The target was an oxidoreductase from Betaproteobacteria, or possibly a single domain of one. Its site was a largely helical surface with adjoining loops, mixing aromatic and aliphatic side chains with several arginines.

Target sequence: MPELILNGAVVADTFVRIAEVDDLAQLPVDQDVLAPLSVWQAMPERLIDRAGRRGLLLAPDADPTQAQPFFSRLDVIAVEFPSMVDGRGFSLAYLLRTRLGWRGELRAVGPLLRDQLQMLARVGFDAMSLREGQDLHAALSSLRDFSAPYQGSADEARPLFARASLESSHV

Starting design, an 84-residue minibinder: GIEELIEEFFKYYEDFFKKNKNIKFTPEEKERFHKLMWKFIELLMKIAEKEDDDEDDEEIEDELREVMIDFFDFFDRVKKRNNQ

Predicted structure:
Amino acid sequence: MPELILNGAVVADTFVRIAEVDDLAQLPVDQDVLAPLSVWQAMPERLIDRAGRRGLLLAPDADPTQAQPFFSRLDVIAVEFPSMVDGRGFSLAYLLRTRLGWRGELRAVGPLLRDQLQMLARVGFDAMSLREGQDLHAALSSLRDFSAPYQGSADEARPLFARASLESSHV
Amino acid sequence: GIEELIEEFFKYYEDFFKKNKNIKFTPEEKERFHKLMWKFIELLMKIAEKEDDDEDDEEIEDELREVMIDFFDFFDRVKKRNNQ
């Protein structure tokens, strides 16, 4: 069963990725779907008229302003990380959260390792789909350990899962 | 000011990976990349936590320039090693 980390818990991943609009014909009408920007731009009604939740998958070189017209129709934005040393997805998350005002679920997808989860949470990712075969419970425990010194009692301190603080681990 | 620097860095970062698709990182370089990325993310979040966008903080701007220079130097060294 495919799983992901969402808001600090391991949950089932109900989303299926498609590459093109014709892939929809083989899916139940209530299937949660992640579609690339090209499908959203070409035939958005084919996604909007479905019963399942609707997601946008952004390539690392995507222009995130092109996602804005669809924000009211999206349940999820997923950002693709091609490798563990490709930081472009962090830039997309920053722009989506701070400039474009995306307030829905923001998902990081790719061959990510548990060591990167804290960076992802800090820039505003609330969902992480890791490389197949990763122990998500161990990864989640690792993420919570970094958050253990974080206390909600300080007004400037924010929960790591809600929003990363730049000063939580540095002088 | 700060927004323009962030945009310049994002563009530099995109161009680097576009032009260096086959670049290899050693384990030491991966660790250093992650430390630099942490530093950059901490600055982005500090900027995002400011409620008054009309006030540019010269100290934060200077820190951002220093992180950008560190990234330029790091990527330049990695690229040179990959070409040797």

The binder met the site with its first two helices and the loop between them. All structures and effects on binding described here were computed, not measured. Each candidate was made from the best design so far, called the template, and compared with it.

The first candidate had asparagine in place of Glu49, a residue of the binder's second helix with no steady target contact. With this mutation installed, the binder was predicted to be inferior, and the starting design remained the template. No reliable pose emerged, and the contacts did not explain why.

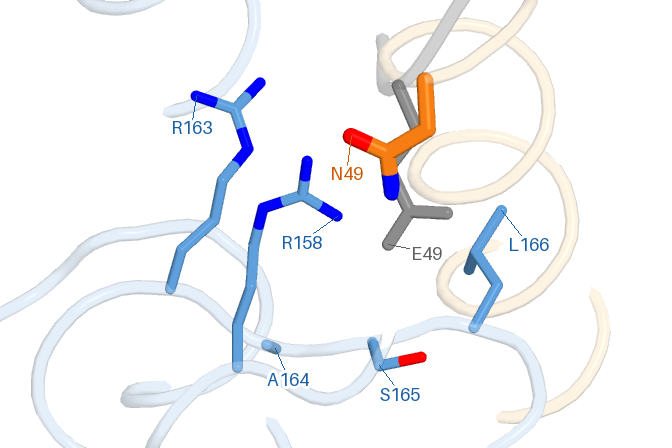
Asparagine in place of Glu49, laid onto the earlier pose near the target's Arg158 and Arg163, with the old side chain gray, the new one orange and target residues blue. In every panel, a dashed line is a polar contact in that particular model; the text counts only contacts that most of the models share.

Next came glutamine in place of Glu14, which lay in the first helix against the target's Asp61 and Arg88. Following this mutation, the target was predicted to be bound better, and the candidate became the template. Gln14 stayed against Asp61 and hydrogen-bonded to the backbone of the target's Pro60, while the binder's Phe17 gained contact with Arg88. The amide probably helped by supplying a hydrogen-bond donor and removing a negative charge beside an aspartate.

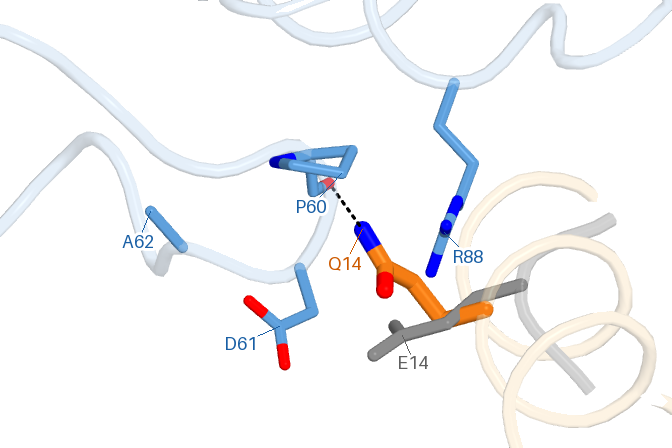
Glutamine in place of Glu14, with the target's Pro60, Asp61 and Arg88.

Tyrosine was then put in place of both Phe25, a loop residue resting on the target's Val85, and Leu44, which met the target's Tyr94 from the second helix. The prediction made this pair a heavy loser for binding, and it was dropped. The binder could not be placed with confidence. A buried hydroxyl or extra bulk might have been responsible, but neither mutation was isolated.

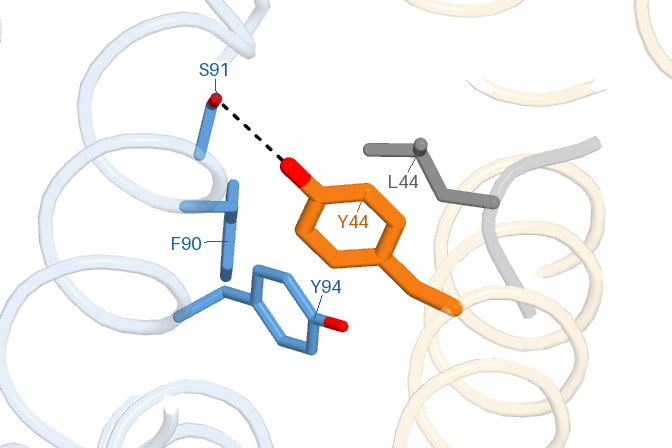
Tyrosine in place of Leu44, with the target's Phe90, Ser91 and Tyr94.

Another candidate carried leucine in place of Glu3 and arginine in place of Tyr13, both in the first helix. Glu3 had formed a salt bridge with the target's Arg99, and Tyr13 had lain against its Gly87 and Arg88. With these installed, the binder was modelled as far inferior, and the template stood. Again there was no dependable pose. Losing a charge pair and setting one arginine beside another were both plausible causes.

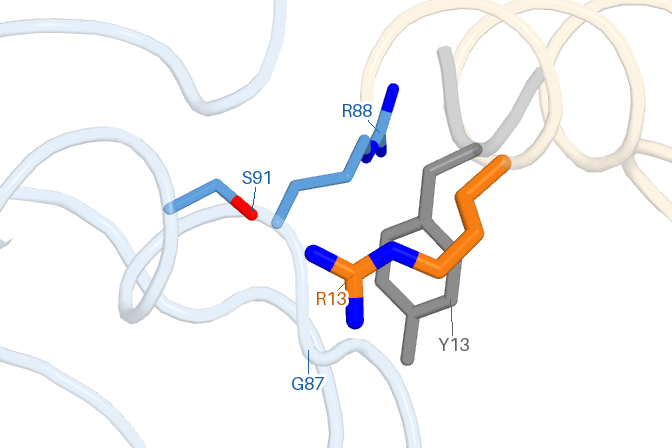
Arginine in place of Tyr13, laid onto the earlier pose by the target's Gly87 and Arg88.

Isoleucine was tried in place of Phe10, a first-helix residue touching the target's Ser91 and Leu95. Following this mutation, predicted binding was worse than the template's, so phenylalanine stayed. Ile10 reached the same residues, but the binder's Gln14 lost its hydrogen bond to Pro60. The smaller, branched side chain may have seated the helix differently, with consequences one turn away.

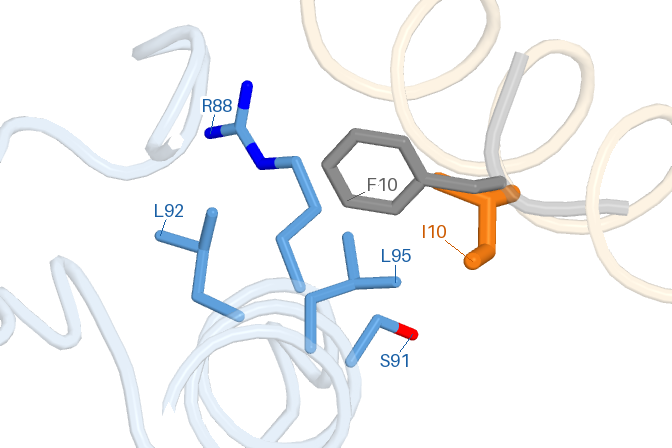
Isoleucine in place of Phe10, with the target's Ser91 and Leu95.

Tryptophan in place of Leu44, the binder's contact with the target's Tyr94, was tested alone. It was a heavy loser for predicted binding and was discarded. No trustworthy pose was found. Together with the earlier tyrosine candidate, this suggested too little room for a large ring against that target helix.

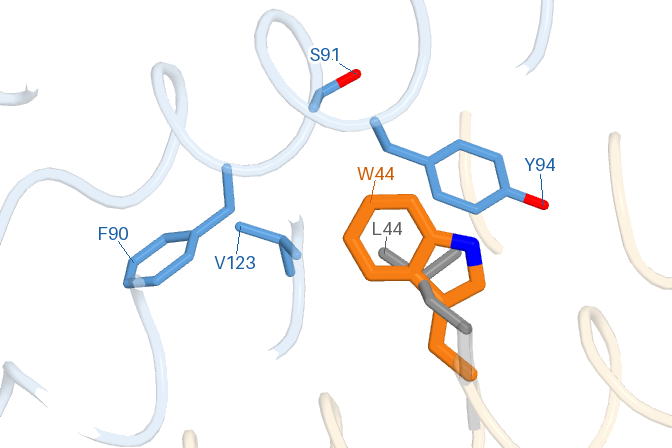
Tryptophan in place of Leu44, with the target's Phe90, Tyr94 and Val123.

The next mutation was aspartate in place of Glu7, in the first helix. Glu7 had paired with the target's Arg99 in the starting design but had no steady partner in the template. With aspartate installed, the binder was predicted to be superior and took over as template. Asp7 formed a salt bridge with Arg99. Being one carbon shorter and less flexible, it probably held the same charge more steadily in position.

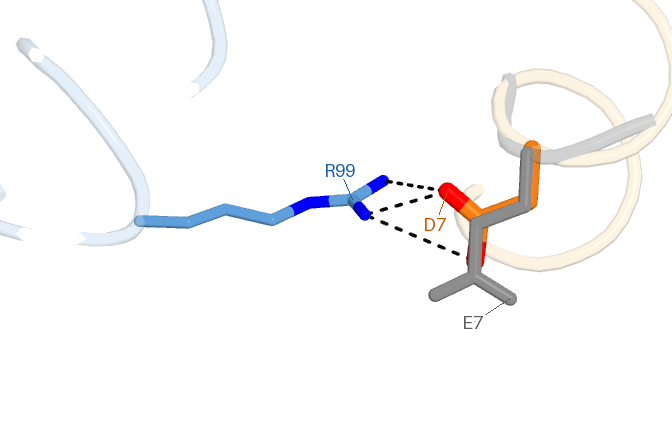
Aspartate in place of Glu7, with the target's Arg99.

Isoleucine in place of Phe10 returned, together with valine in place of Met45 in the second helix. Phe10 now touched the target's Ser91, Tyr94 and Leu95, and Met45 its Tyr94, Arg122 and Val123. Following these mutations, the target was expected to be bound about as well as by the template, which was retained. Ile10 lost Tyr94, Val45 kept only Arg122, and the Gln14 hydrogen bond vanished again. The contacts did not explain why these losses were tolerated.

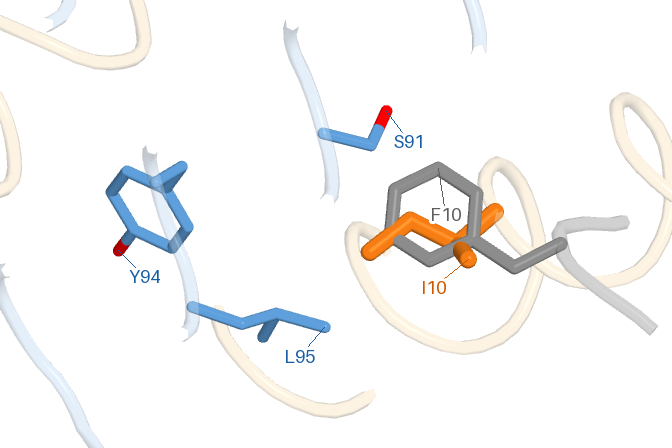
Isoleucine in place of Phe10, with the target's Ser91, Tyr94 and Leu95.

A broader candidate had tryptophan in place of Phe25, methionine in place of Phe33, phenylalanine in place of His34 and aspartate in place of Glu42, spanning the loop and second helix. Both original phenylalanines had rested on the target's Val85, His34 on its Gln116 and Met119, and Glu42 had formed a salt bridge with its Arg122. The set was a predicted winner for binding and was carried forward whole. Trp25, Phe34 and Asp42 kept those partners, Met33 only grazed Val85, and the binder's Met45 left Tyr94. A less polar ring beside Met119 or a shorter acid at Arg122 could have helped, but the credit could not be divided.

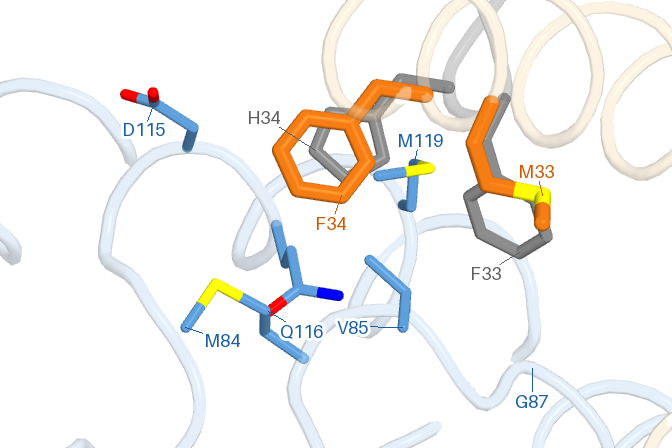
Phenylalanine in place of His34 and methionine in place of Phe33, with the target's Val85, Gln116 and Met119.

Lysine in place of Glu3 was combined with valine in place of Leu44. Glu3 had held the target's Arg99 by a salt bridge and a backbone hydrogen bond, and Leu44 had touched its Tyr94. With both installed, the binder was computed to be roughly equivalent, and neither was kept. Lys3 brought a like charge close to Arg99, while Val44 still reached Tyr94. The binder's Ile41 gained contact with Val123, and its Met45 with Tyr94 and Thr98, perhaps offsetting the repulsion.

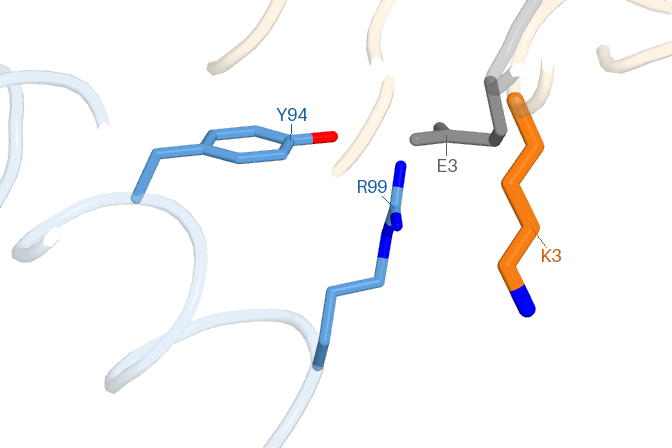
Lysine in place of Glu3, with the target's Tyr94 and Arg99.

The following candidate had phenylalanine in place of Tyr13, leucine in place of Phe17, valine in place of Ile41 and methionine in place of Lys46. Tyr13 had hydrogen-bonded to the backbone of the target's Gly87 and touched Arg88, and Phe17 had covered Val85, Asp86 and Arg88. In the second helix, Ile41 had met the target's Phe90, Met119 and Arg122, and Lys46 had no steady partner. After these mutations, predicted binding was worse, and the template was unchanged. The pose shifted: Phe13 kept its packing without the hydrogen bond, Leu17 lost Val85, Val41 lost Met119, and Met46 found no partner. Gln14 also lost its bond to Pro60, so a weaker hold on the target's loops was a likely cause.

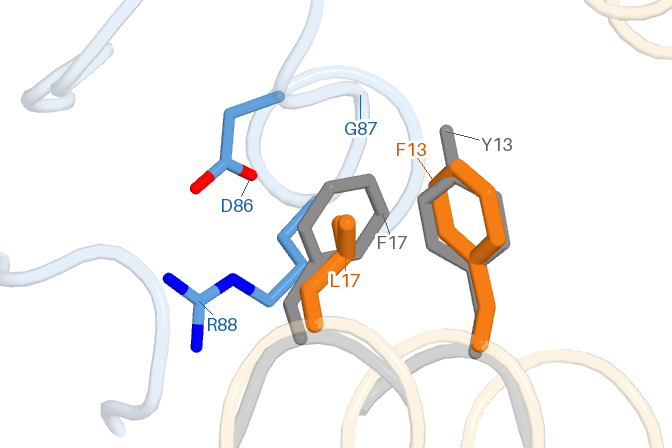
Leucine in place of Phe17 and phenylalanine in place of Tyr13, with the old binder laid onto the new pose by the target's Asp86, Gly87 and Arg88.

Isoleucine was then put in place of Phe34, which lay on the target's Gln116 and Met119. The mutation was about neutral for predicted binding and was not adopted. Ile34 merely brushed Met84, Gln116 and Met119, suggesting that close aromatic packing was not essential there.

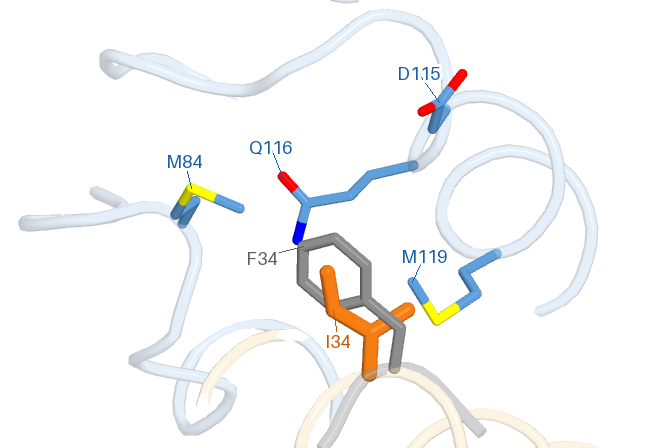
Isoleucine in place of Phe34, with the target's Met84, Gln116 and Met119.

Another set comprised histidine in place of Phe10, threonine in place of Tyr13, alanine in place of Phe34 and phenylalanine in place of Leu44. On the target, Phe10 had touched Ser91, Tyr94 and Leu95; Tyr13, Gly87 and Arg88; Phe34, Gln116 and Met119; and Leu44, Tyr94. With these installed, the binder was predicted to be inferior and was set aside. In a shifted pose, His10 traded Tyr94 for Leu92, Thr13 and Ala34 scarcely reached the target, and Phe44 added Ser91. The binder's Glu3 gained a hydrogen bond to Tyr94, and Trp38 and Met45 reached the target's Phe146 and Leu160 respectively. These gains apparently did not make up for the lost aromatic packing, though no single mutation could be blamed.

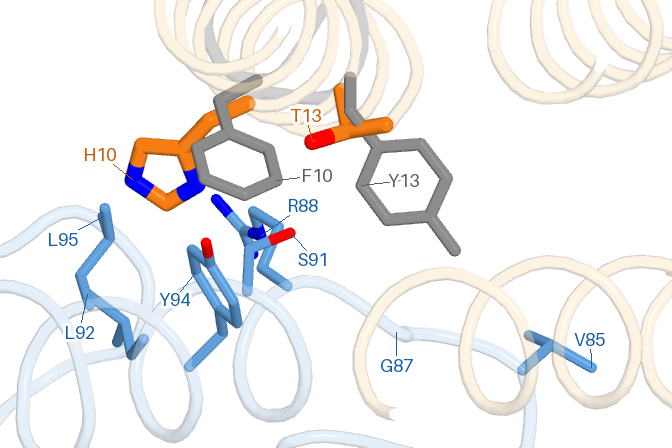
Histidine in place of Phe10 and threonine in place of Tyr13, with the target's Gly87, Arg88, Ser91 and Leu95.

Asparagine in place of Glu49, which still lacked a steady partner, was tried on the current template. Following this mutation, the target was expected to be bound about equally well, and glutamate stayed. Asn49 made no steady contact either, as suited a position outside the main interface.

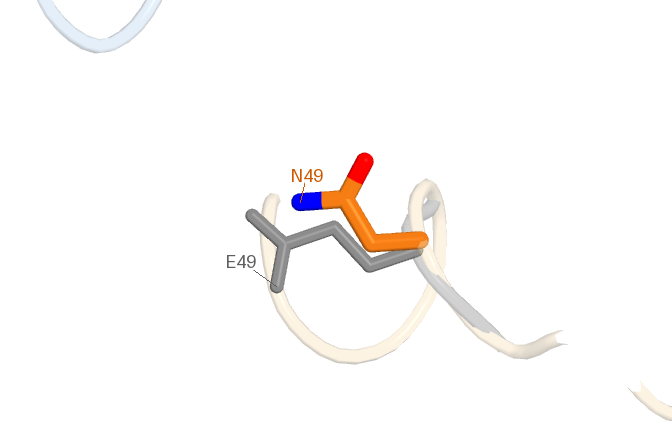
Asparagine in place of Glu49, with the old binder laid onto the new pose and no target residue close enough to draw.

Next was asparagine in place of Met37, a second-helix residue lying against the target's Phe90. The prediction made it a winner for binding, and it entered the template. Asn37 only lightly touched the target's Val85, Gly87, Phe90 and Met119, and the binder's Phe17 lost Val85. These contacts did not explain the gain, although a short amide might have suited the nearby loop backbone better than methionine.

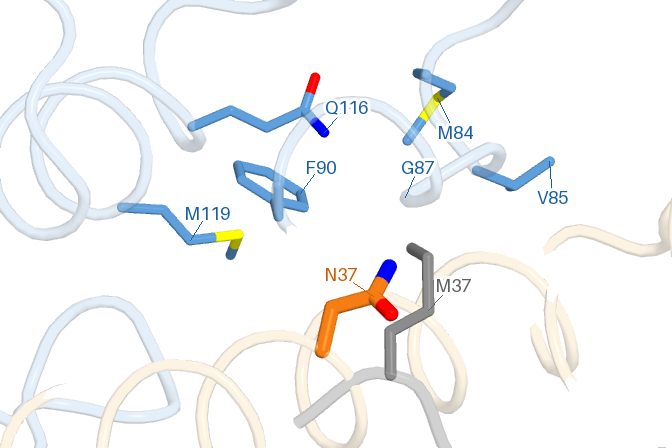
Asparagine in place of Met37, with the target's Val85, Gly87, Phe90 and Met119.

Asparagine in place of Glu49 came up again, with Glu49 now forming a salt bridge to the target's Arg122. With it installed, the binder was modelled as about equivalent, so the template stood. Asn49 had no steady contact, while the binder's Asn37 settled against Phe90. The lost bridge may have mattered little because Asp42 also served Arg122.

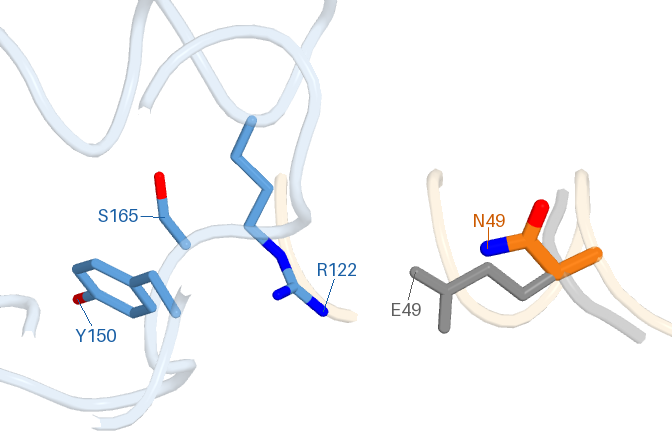
Asparagine in place of Glu49, with the target's Arg122, Tyr150 and Ser165.

Valine was then put in place of both Ile41 and Met45. Ile41 had touched the target's Phe90, Met119, Arg122 and Val123, and Met45 its Arg122 and Val123. Following these mutations, the target was predicted to be bound better, and both were kept. Val41 gave up Arg122 and Val45 gave up Val123, but the binder's Asn37, Phe40 and Leu44 all gained contact with Phe90, while its Ile6 left Tyr94. Smaller side chains probably let the second helix sit closer to Phe90, though neither valine was tested alone.

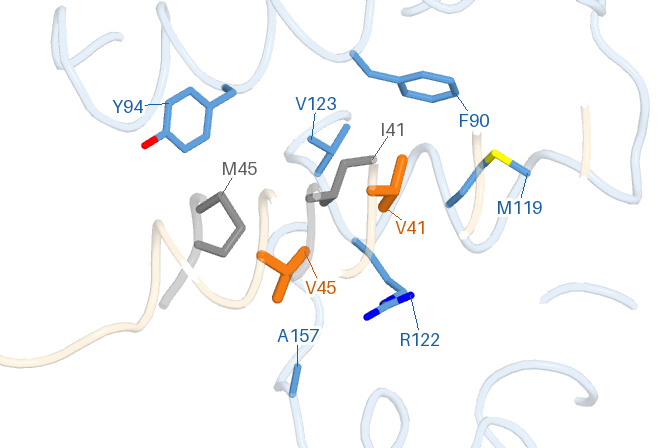
Valine in place of Ile41 and Met45, with the target's Phe90, Met119, Arg122 and Val123.

That candidate was the best overall, with a confidently modelled interface and far better predicted binding than the start. It carried the new residues Asp7, Gln14, Trp25, Met33, Phe34, Asn37, Val41, Asp42 and Val45.

Final design: GIEELIDEFFKYYQDFFKKNKNIKWTPEEKERMFKLNWKFVDLLVKIAEKEDDDEDDEEIEDELREVMIDFFDFFDRVKKRNNQ

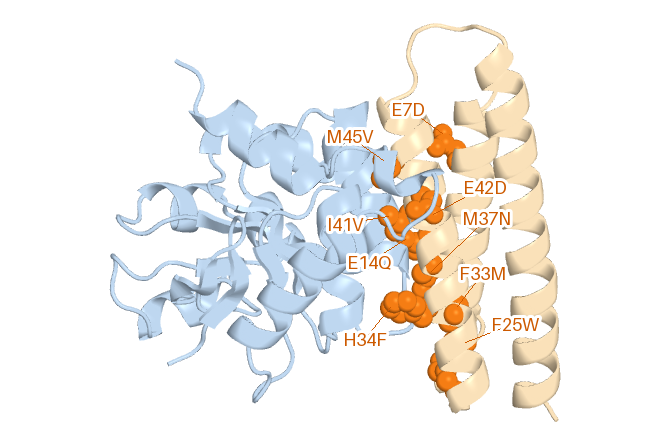
The final complex, with the target pale blue, the binder pale orange and side chains that differ from the start as orange spheres.

The predictions favored a hydrophobic center on the target's Phe90, Tyr94, Leu95, Met119 and Val123. The binder covered it with rings at positions 10, 38 and 40, a hydrophobic residue at 34, and modest aliphatic side chains at 41 and 44, with valine alongside at 45. The target's arginines were met by acids, Asp7 at Arg99 and Asp42 at Arg122, while Glu3 and Glu49 appeared more dispensable. Its loops suited hydrogen-bonding side chains: in the final model, the binder's Tyr13, Gln14 and Asn37 bonded to the backbones of Gly87, Pro60 and Val85 respectively, with Phe17 and Trp25 packed nearby.

The predictions argued against tryptophan at binder position 44 and an acid at position 14 beside the target's Asp61. Less certainly, they also disfavored other rings at 44 and replacing Phe10 or Tyr13.